The target is a LUD domain-containing protein from Pseudomonadota.

Target sequence: MNSRERILARIGQALGRPGDPAPAGIEGHLQSHPRGPRPVLEGDAIARFRERAARMASDVAQANAMTDVPGVIARYLEQQRLPLRAVCWPALTRLDWRAAGIQTEARAARADDLVGITGVFAAIAETGTLMLLSGPDTPATVSLLPETHVAVVEVSRVVATMEDAWDRLRAERGAPPRAVNFVSGPSRTADIEQTVTLGAHGPYRVLIVLVGGA

Starting binder sequence: MKKKKKKELKVKDGDGRYYIVEFYPENTVIYLISNDKEIILYMLEKFLQYFPTPESEEILEKAKKILKELS

This is the structural model for those sequences.
Amino acid sequence: MNSRERILARIGQALGRPGDPAPAGIEGHLQSHPRGPRPVLEGDAIARFRERAARMASDVAQANAMTDVPGVIARYLEQQRLPLRAVCWPALTRLDWRAAGIQTEARAARADDLVGITGVFAAIAETGTLMLLSGPDTPATVSLLPETHVAVVEVSRVVATMEDAWDRLRAERGAPPRAVNFVSGPSRTADIEQTVTLGAHGPYRVLIVLVGGA
Amino acid sequence: MKKKKKKELKVKDGDGRYYIVEFYPENTVIYLISNDKEIILYMLEKFLQYFPTPESEEILEKAKKILKELS
């Protein structure tokens, strides 16, 4: 038995709450716990996420649509006197960064990158937390190495709780990726860990661009 | 030579950077990044409740001790 299956079984027993993951690990029934109608609950979660992210000292900006995102980011970078240059996830190269004057490179970050632009897998309203999964089109270093992290968050990715985020991960991916980053506000100090596998520090500055849901 | 310690909790003193080294669900590394001790502990506790291991209580108590000693 792999340790993932053992962990999931214990979580279901230990919590004993409504909405716990199903005890068996084989079902595609992860969506078998309806949360009821969503329009009011989704709006509440978005407002809560915004408030909690701001409380954690992240800057929060609004874009009406994904096509507006580069312009919102360019204005922010200018405000902060940062260069209009960024490393970004390959997953975001479809946006017209160039029309907004932002030069982007779609790659993993390096230590001298000042701005990193990512999306998210989920945004967790209860704590104002970003959940980012590592992958070939979503390199984890982009949210970890640059001192400024810009996260593009479509409102459809906002969930109420950390448990909801894990439930969504199991439903959409089946297994966790090799790295998961949870970011709740900017960090103020450089990474002091010397392990190669950790190697990470958080960003000094975080901008969240919420897309939709105004 | 120093290949161990991937699972050891590391915490920075001061205003801010807190992060947690990976837990054992085989190949997954978890990074917790926050400027708030209580948020770090909350996220760690939630993770360990969702993914308990035989070491979960020890990890959580170690994290609480380390964070309590940081000012």
């Amino acid at each position: 038995m792999n340790s993932r299956e053992r962990i999931l079984a214990r979580i279901g027993q230990a919590l004993g709450r409504p909405g716990d993951p199903a005890p068996a690990g084989i079902e595609g029934h992860l969506q078998s716990h309806p949360r009821g109608p969503r329009p009011v609950l989704e709006g509440d979660a978005i407002a809560r996420f915004r408030e909690r992210a701001a409380r954690m000292a992240s800057d929060v900006a609004q874009a009406n649509a994904m096509t507006d995102v580069p312009g919102v980011i360019a204005r922010y970078l200018e405000q902060q006197r940062l260069p209009l240059r960024a490393v970004c996830w390959p997953a975001l190269t479809r946006l017209d960064w160039r029309a907004a004057g932002i030069q982007t490179e779609a790659r993993a970050a390096r230590a001298d990158d000042l701005v990193g632009i990512t999306g998210v897998f989920a945004a967790i309203a209860e704590t104002g937390t970003l959940m980012l999964l590592s992958g070939p089109d979503t390199p984890a270093t982009v949210s970890l190495l640059p001192e400024t992290h810009v996260a593009v968050v479509e409102v459809s990715r906002v969930v109420a709780t950390m448990e909801d985020a894990w439930d969504r991960l199991r439903a959409e991916r089946g297994a966790p990726p090799r790295a998961v980053n949870f970011v709740s506000g900017p960090s103020r100090t450089a990474d002091i860990e010397q392990t190669v596998t950790l190697g990470a520090h958080g960003p000094y500055r975080v901008l969240i661009v919420l897309v939709g849901g105004a | 030579m120093k290949k161990k310690k991937k699972k050891e909790l590391k915490v920075k003193d001061g205003d801010g950077r807190y992060y947690i080294v990976e837990f054992y669900p085989e190949n997954t590394v978890i990074y917790l990044i926050s400027n708030d001790k209580e948020i770090i502990l909350y996220m760690l506790e939630k993770f360990l409740q969702y993914f308990p291991t035989p070491e979960s209580e020890e990890i959580l108590e170690k994290a609480k001790k380390i964070l309590k000693e940081l000012s």

All structures and binding effects described here are computed rather than measured, and they may be mistaken.

Step 1 changes the starting binder, the first reference, by R to H at position 17, T to D at 28 and K to V at 46. The predicted effect is strongly negative. Originally, R17 hydrogen-bonds to target H201, T28 hydrogen-bonds to the backbone of target P177, and K46 forms a salt bridge with target E163. The variant has no reliable pose, and the three replacements cannot be separated.

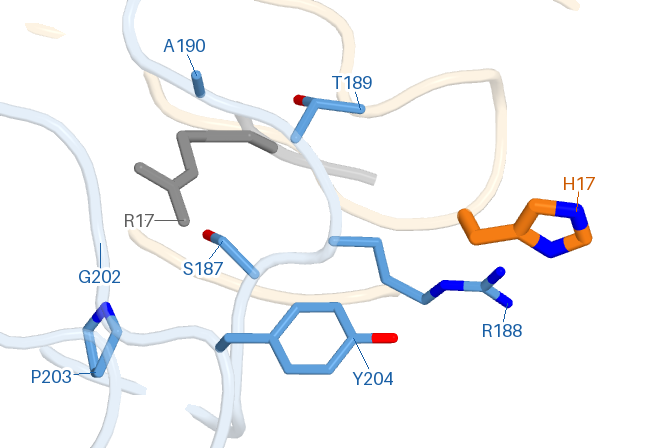
R to H at position 17 near target S187, R188 and G202, with the old side chain gray, the new one orange and target residues blue. These views use one predicted model apiece and draw its polar contacts as dashes; the text counts only contacts that most of the models share.

Step 2, V to L at position 21 with P to E at 54, leaves predicted binding about the same. Neither position holds a lasting contact with the target before or after, which probably explains the tolerance. The reference stays.

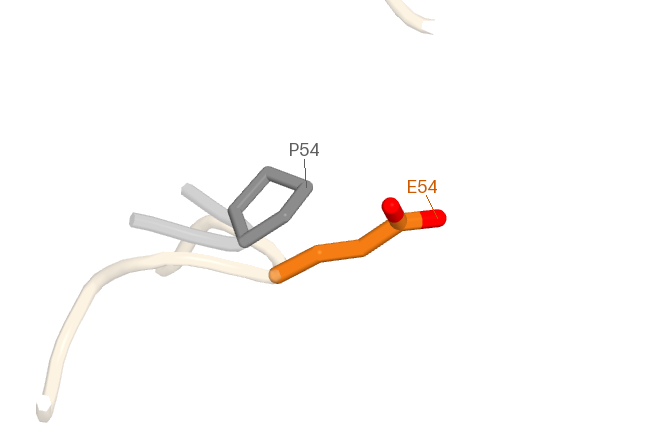
P to E at position 54, with no target residue close enough to draw.

Step 3 pairs I to V at position 39 with K to Y at 46 and is predicted to impair binding. In the binder's helix, I39 rests against target M56 and T127. Valine has less reach, and tyrosine lacks the charge that pairs K46 with target E163. Either could matter, but the variant's placement is uncertain.

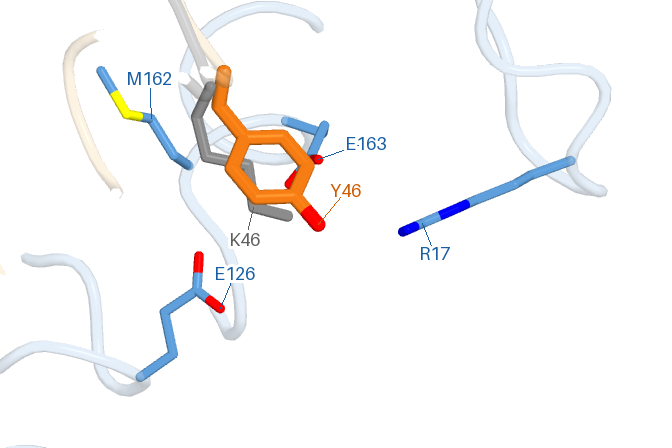
K to Y at position 46 near target E126, M162 and E163.

Step 4 makes I to F at position 30, L to Y at 32 and F to I at 47. It is expected to reduce affinity. All three still meet the greasy patch around target W166 and F182, but the binder shifts, and its I33 loses target V183. Two larger rings on the binder's second strand may crowd this patch.

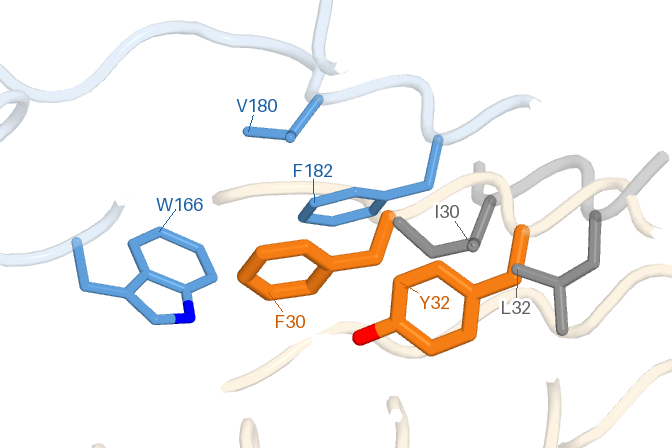
I to F at position 30 and L to Y at 32 beside target W166, V180 and F182.

Step 5, M to T at position 43 alone, is predicted to diminish binding sharply. Binder M43 extends from the helix to target M162, and with threonine no dependable pose remains. A short, polar, branched side chain probably cannot fill that nonpolar space, and it also suits a helix less well.

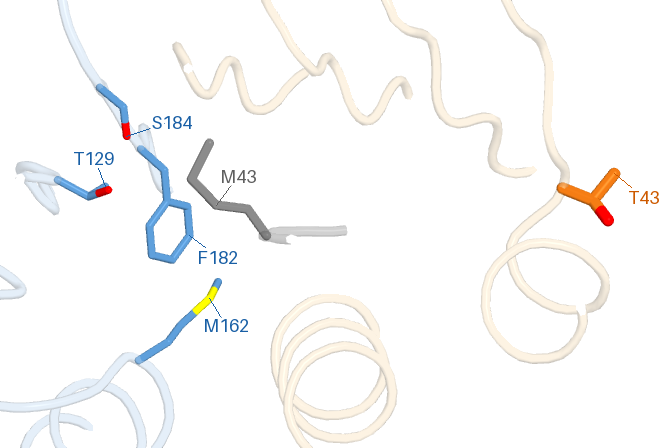
M to T at position 43 near target T129, M162 and F182.

Step 6 combines R to H at position 17, Y to M at 19 and Y to F at 31, with little change in predicted binding. H17 only grazes target S187, and M19 gives up the contact with target L198. F31 loses a hydrogen bond to target T197 but keeps its backbone bonds to target V180 and F182. This strand pairing seems to matter more than the tyrosine hydroxyl. The reference is unchanged.

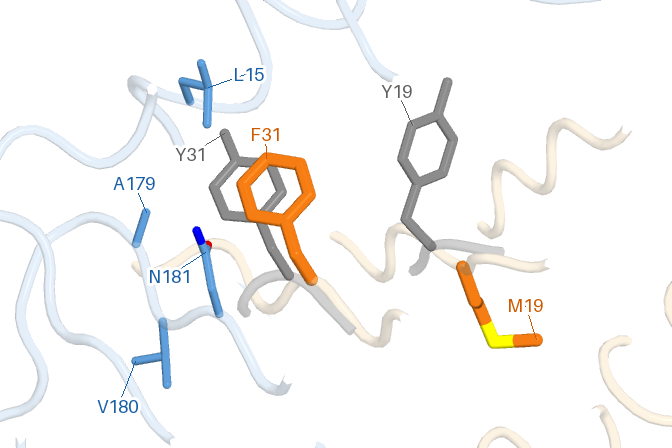
Y to F at position 31 and Y to M at 19, with target A179, V180 and N181.

Step 7, N to D at position 27, is predicted to improve binding and becomes the reference. This loop residue only brushes target R178 before and after. Its new negative charge may suit the arginine, although no salt bridge appears. The binder also shifts, bringing its N35 against target G185.

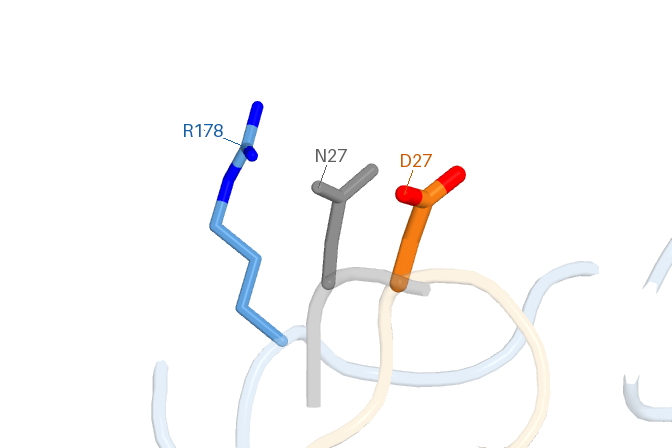
N to D at position 27 beside target R178.

With N to S at position 35, M to W at 43 and Y to M at 50, the step 8 variant is less likely to bind, by the model. S35 lacks the hydrogen bonds N35 makes to the backbone of target M56, S184 and P186. M50 loses the hydrogen bond to target D167. W43 touches more of the target, including I124 and F182, so the lost polar contacts may outweigh the extra packing, or the ring may be too bulky.

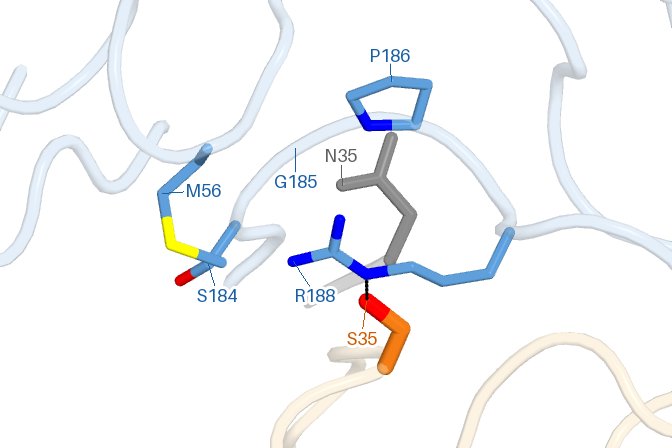
N to S at position 35 near target M56, P186 and R188.

Step 9 tries P to L at position 25, Y to Q at 42 and Y to D at 50, and is expected to reduce affinity greatly. No trustworthy pose emerges. In the reference, Y42 lies against and hydrogen-bonds to target E126, while Y50 does the same with target D167. Both rings are removed, and D50 would put a negative charge beside two target acids, E163 and D167.

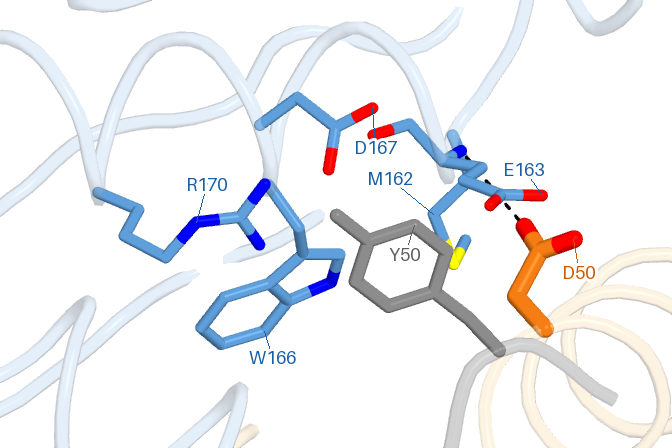
Y to D at position 50 near target E163, W166 and D167.

Step 10 tests P to L at position 25 alone, and the predicted effect is roughly neutral. The proline's faint contact with target I7 disappears, and the reference stays. This points to the tyrosine replacements as the trouble in step 9.

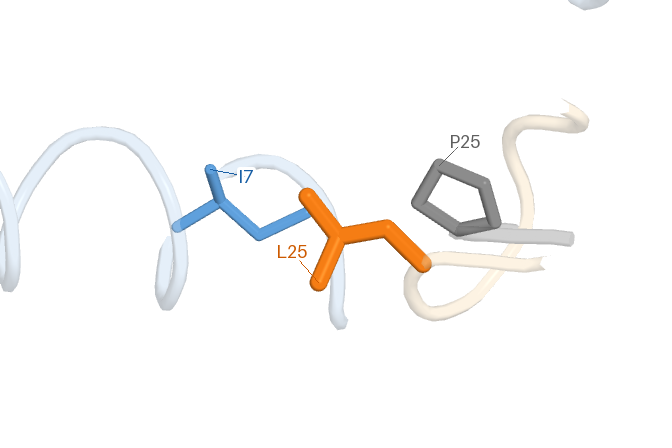
P to L at position 25 near target I7.

Step 11, K to L at position 4 with Y to D at 42, is predicted to impair binding severely. The variant cannot be placed reliably. Binder K4 has no stable target contact, so position 42 is the likelier cause: aspartate would remove the ring lying on target E126 and T127 and could repel the glutamate.

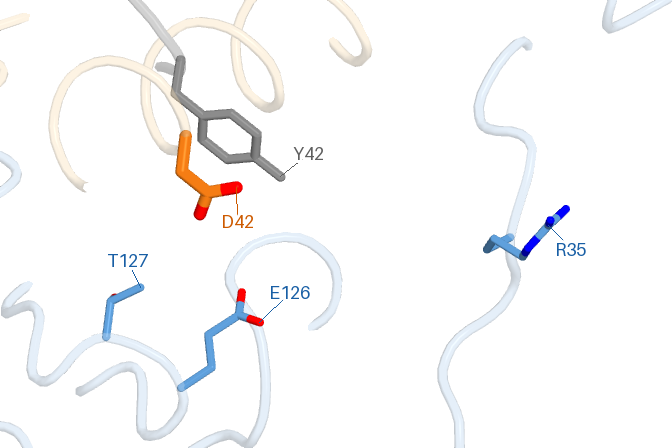
Y to D at position 42 near target R35, E126 and T127.

For step 12, G to E at position 16 with I to K at 33, the predicted effect is negative. E16 loses the glycine's backbone hydrogen bond to target R188, perhaps because the loop needs glycine's flexibility. K33 keeps the strand pairing with target F182 and S184, but sets a charge against nonpolar target V183, which may also be costly.

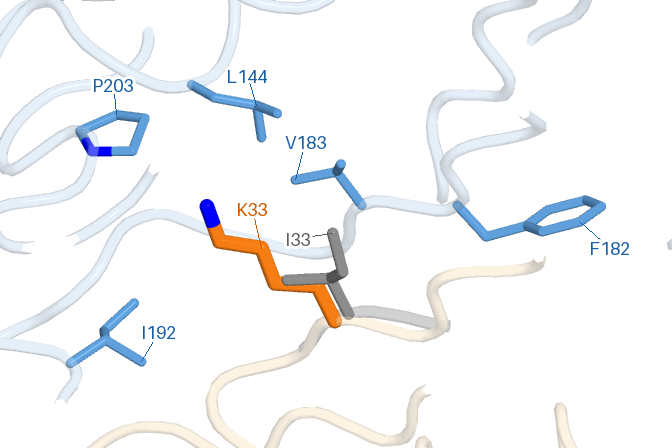
I to K at position 33 near target L144, V183 and I192.

Step 13 introduces E to Y at position 26, T to M at 28 and P to W at 52, and is predicted to diminish binding. Y26 loses a salt bridge with target R6. M28 leans on target P176 and P177 but lacks threonine's hydrogen bond to the P177 backbone. W52 finds no lasting partner. The lost polar contacts are plausible causes.

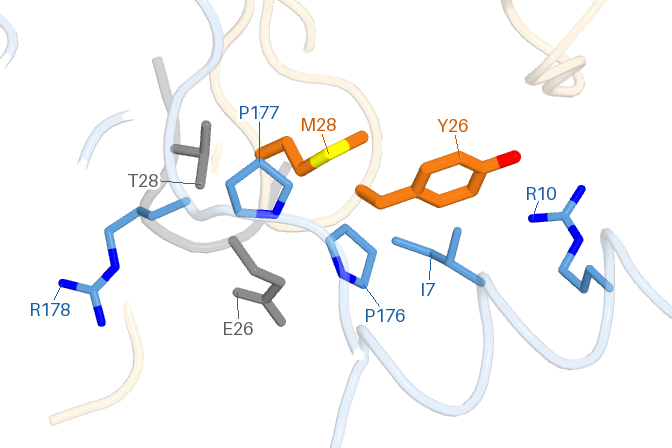
T to M at position 28 and E to Y at 26, with target R10, P176 and P177.

Step 14 combines P to L at position 25 with K to R at 46. It is predicted to boost binding, and both replacements enter the reference. Lysine forms a salt bridge with target E163 only, whereas arginine's broad charged tip reaches both E163 and E126. L25 now meets target I11. Since leucine alone is neutral in step 10, the arginine appears to make the difference.

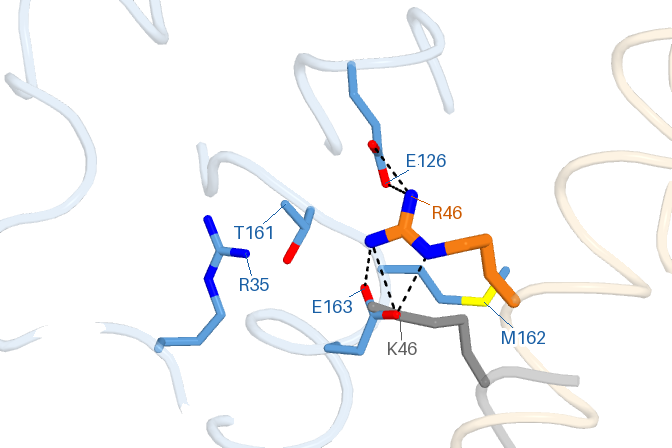
K to R at position 46 near target E126 and E163.

Step 15 makes K to N at position 12, E to V at 26 and T to D at 28. By the model, this variant is much less likely to bind, and its pose is unresolved. Binder K12 touches target L198 in the reference, while E26 no longer has a stable partner. D28 is the suspect shared with step 1: it cannot normally donate the hydrogen bond that threonine gives to the backbone of target P177.

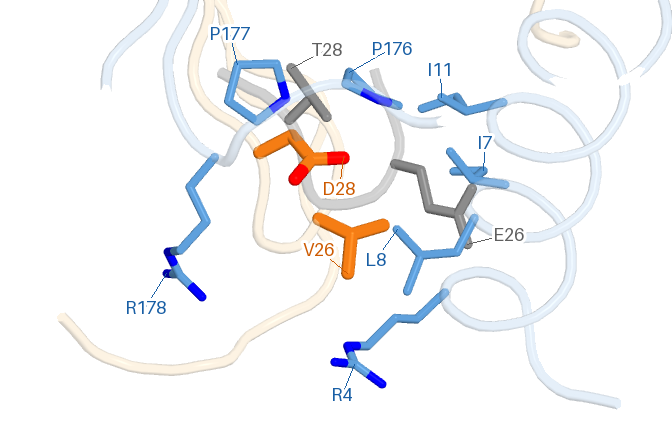
T to D at position 28 and E to V at 26, with target I7, P177 and R178.

Step 16, S to D at position 34 with R to M at 46, has a strongly negative predicted effect. No credible pose is found. Methionine cannot make the salt bridges to target E126 and E163, and aspartate is a poor substitute for the hydroxyl that bonds to the backbone of target S184. Either loss could be responsible.

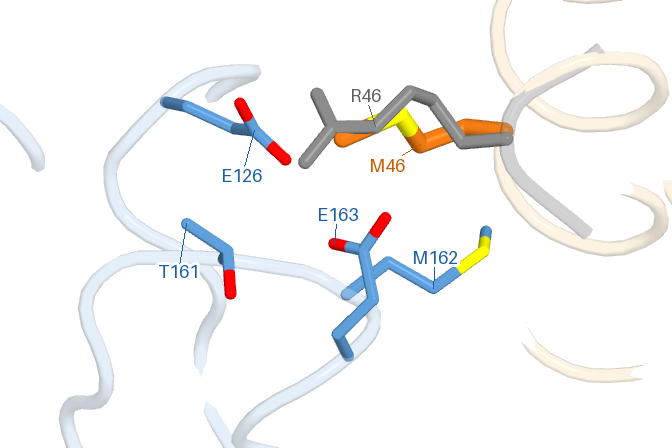
R to M at position 46 near target E126, M162 and E163.

Step 17 brings G to N at position 14, E to G at 26 and F to V at 51. It is expected to enhance affinity and becomes the reference. N14 just reaches target A200, G26 makes no lasting contact, and V51 keeps target W166 while losing I11. These contacts do not explain the gain. The binder does shift, so that its L25 meets target W166 and its F47 meets target F182, but no single replacement can be credited.

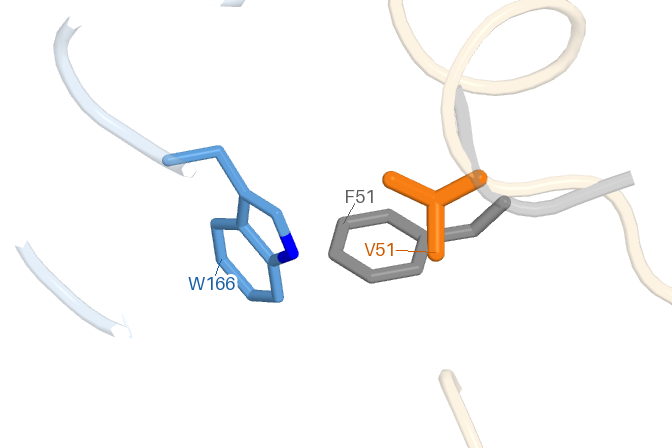
F to V at position 51 beside target W166.

This design is the best overall and is predicted to bind far better than the start. It carries N14, L25, G26, D27, R46 and V51.

Final binder sequence: MKKKKKKELKVKDNDGRYYIVEFYLGDTVIYLISNDKEIILYMLERFLQYVPTPESEEILEKAKKILKELS

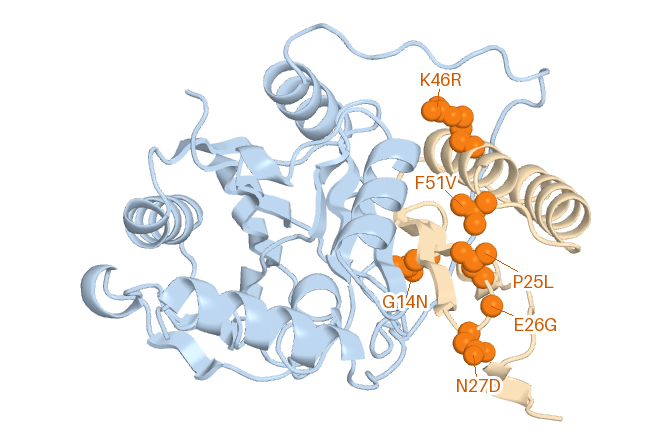
The whole final complex, with the target pale blue, the binder pale orange and side chains that differ from the start as orange spheres.

The predictions favor a binder whose strand, at positions 29 to 33, pairs backbone to backbone with target R178 to S184. Around this strand, they favor nonpolar side chains such as binder I30, L32, M43 and F47 covering target M162, W166 and F182, with I33 on target V183. The ends of the strand appear to need small, neutral hydrogen-bond donors, as in binder T28, S34 and N35, while aspartate is favored at 27, near target R178. Facing the acidic target residues E126, E163 and D167, the preferred helix has arginine at 46 flanked by tyrosines at 42 and 50.

The clearest thing to avoid is a short, polar residue such as threonine at binder position 43. The evidence from combined replacements is less certain, but it argues against aspartate at 28, 34, 42 or 50, an uncharged residue at 46, lysine at 33, and bulky rings at both 30 and 32.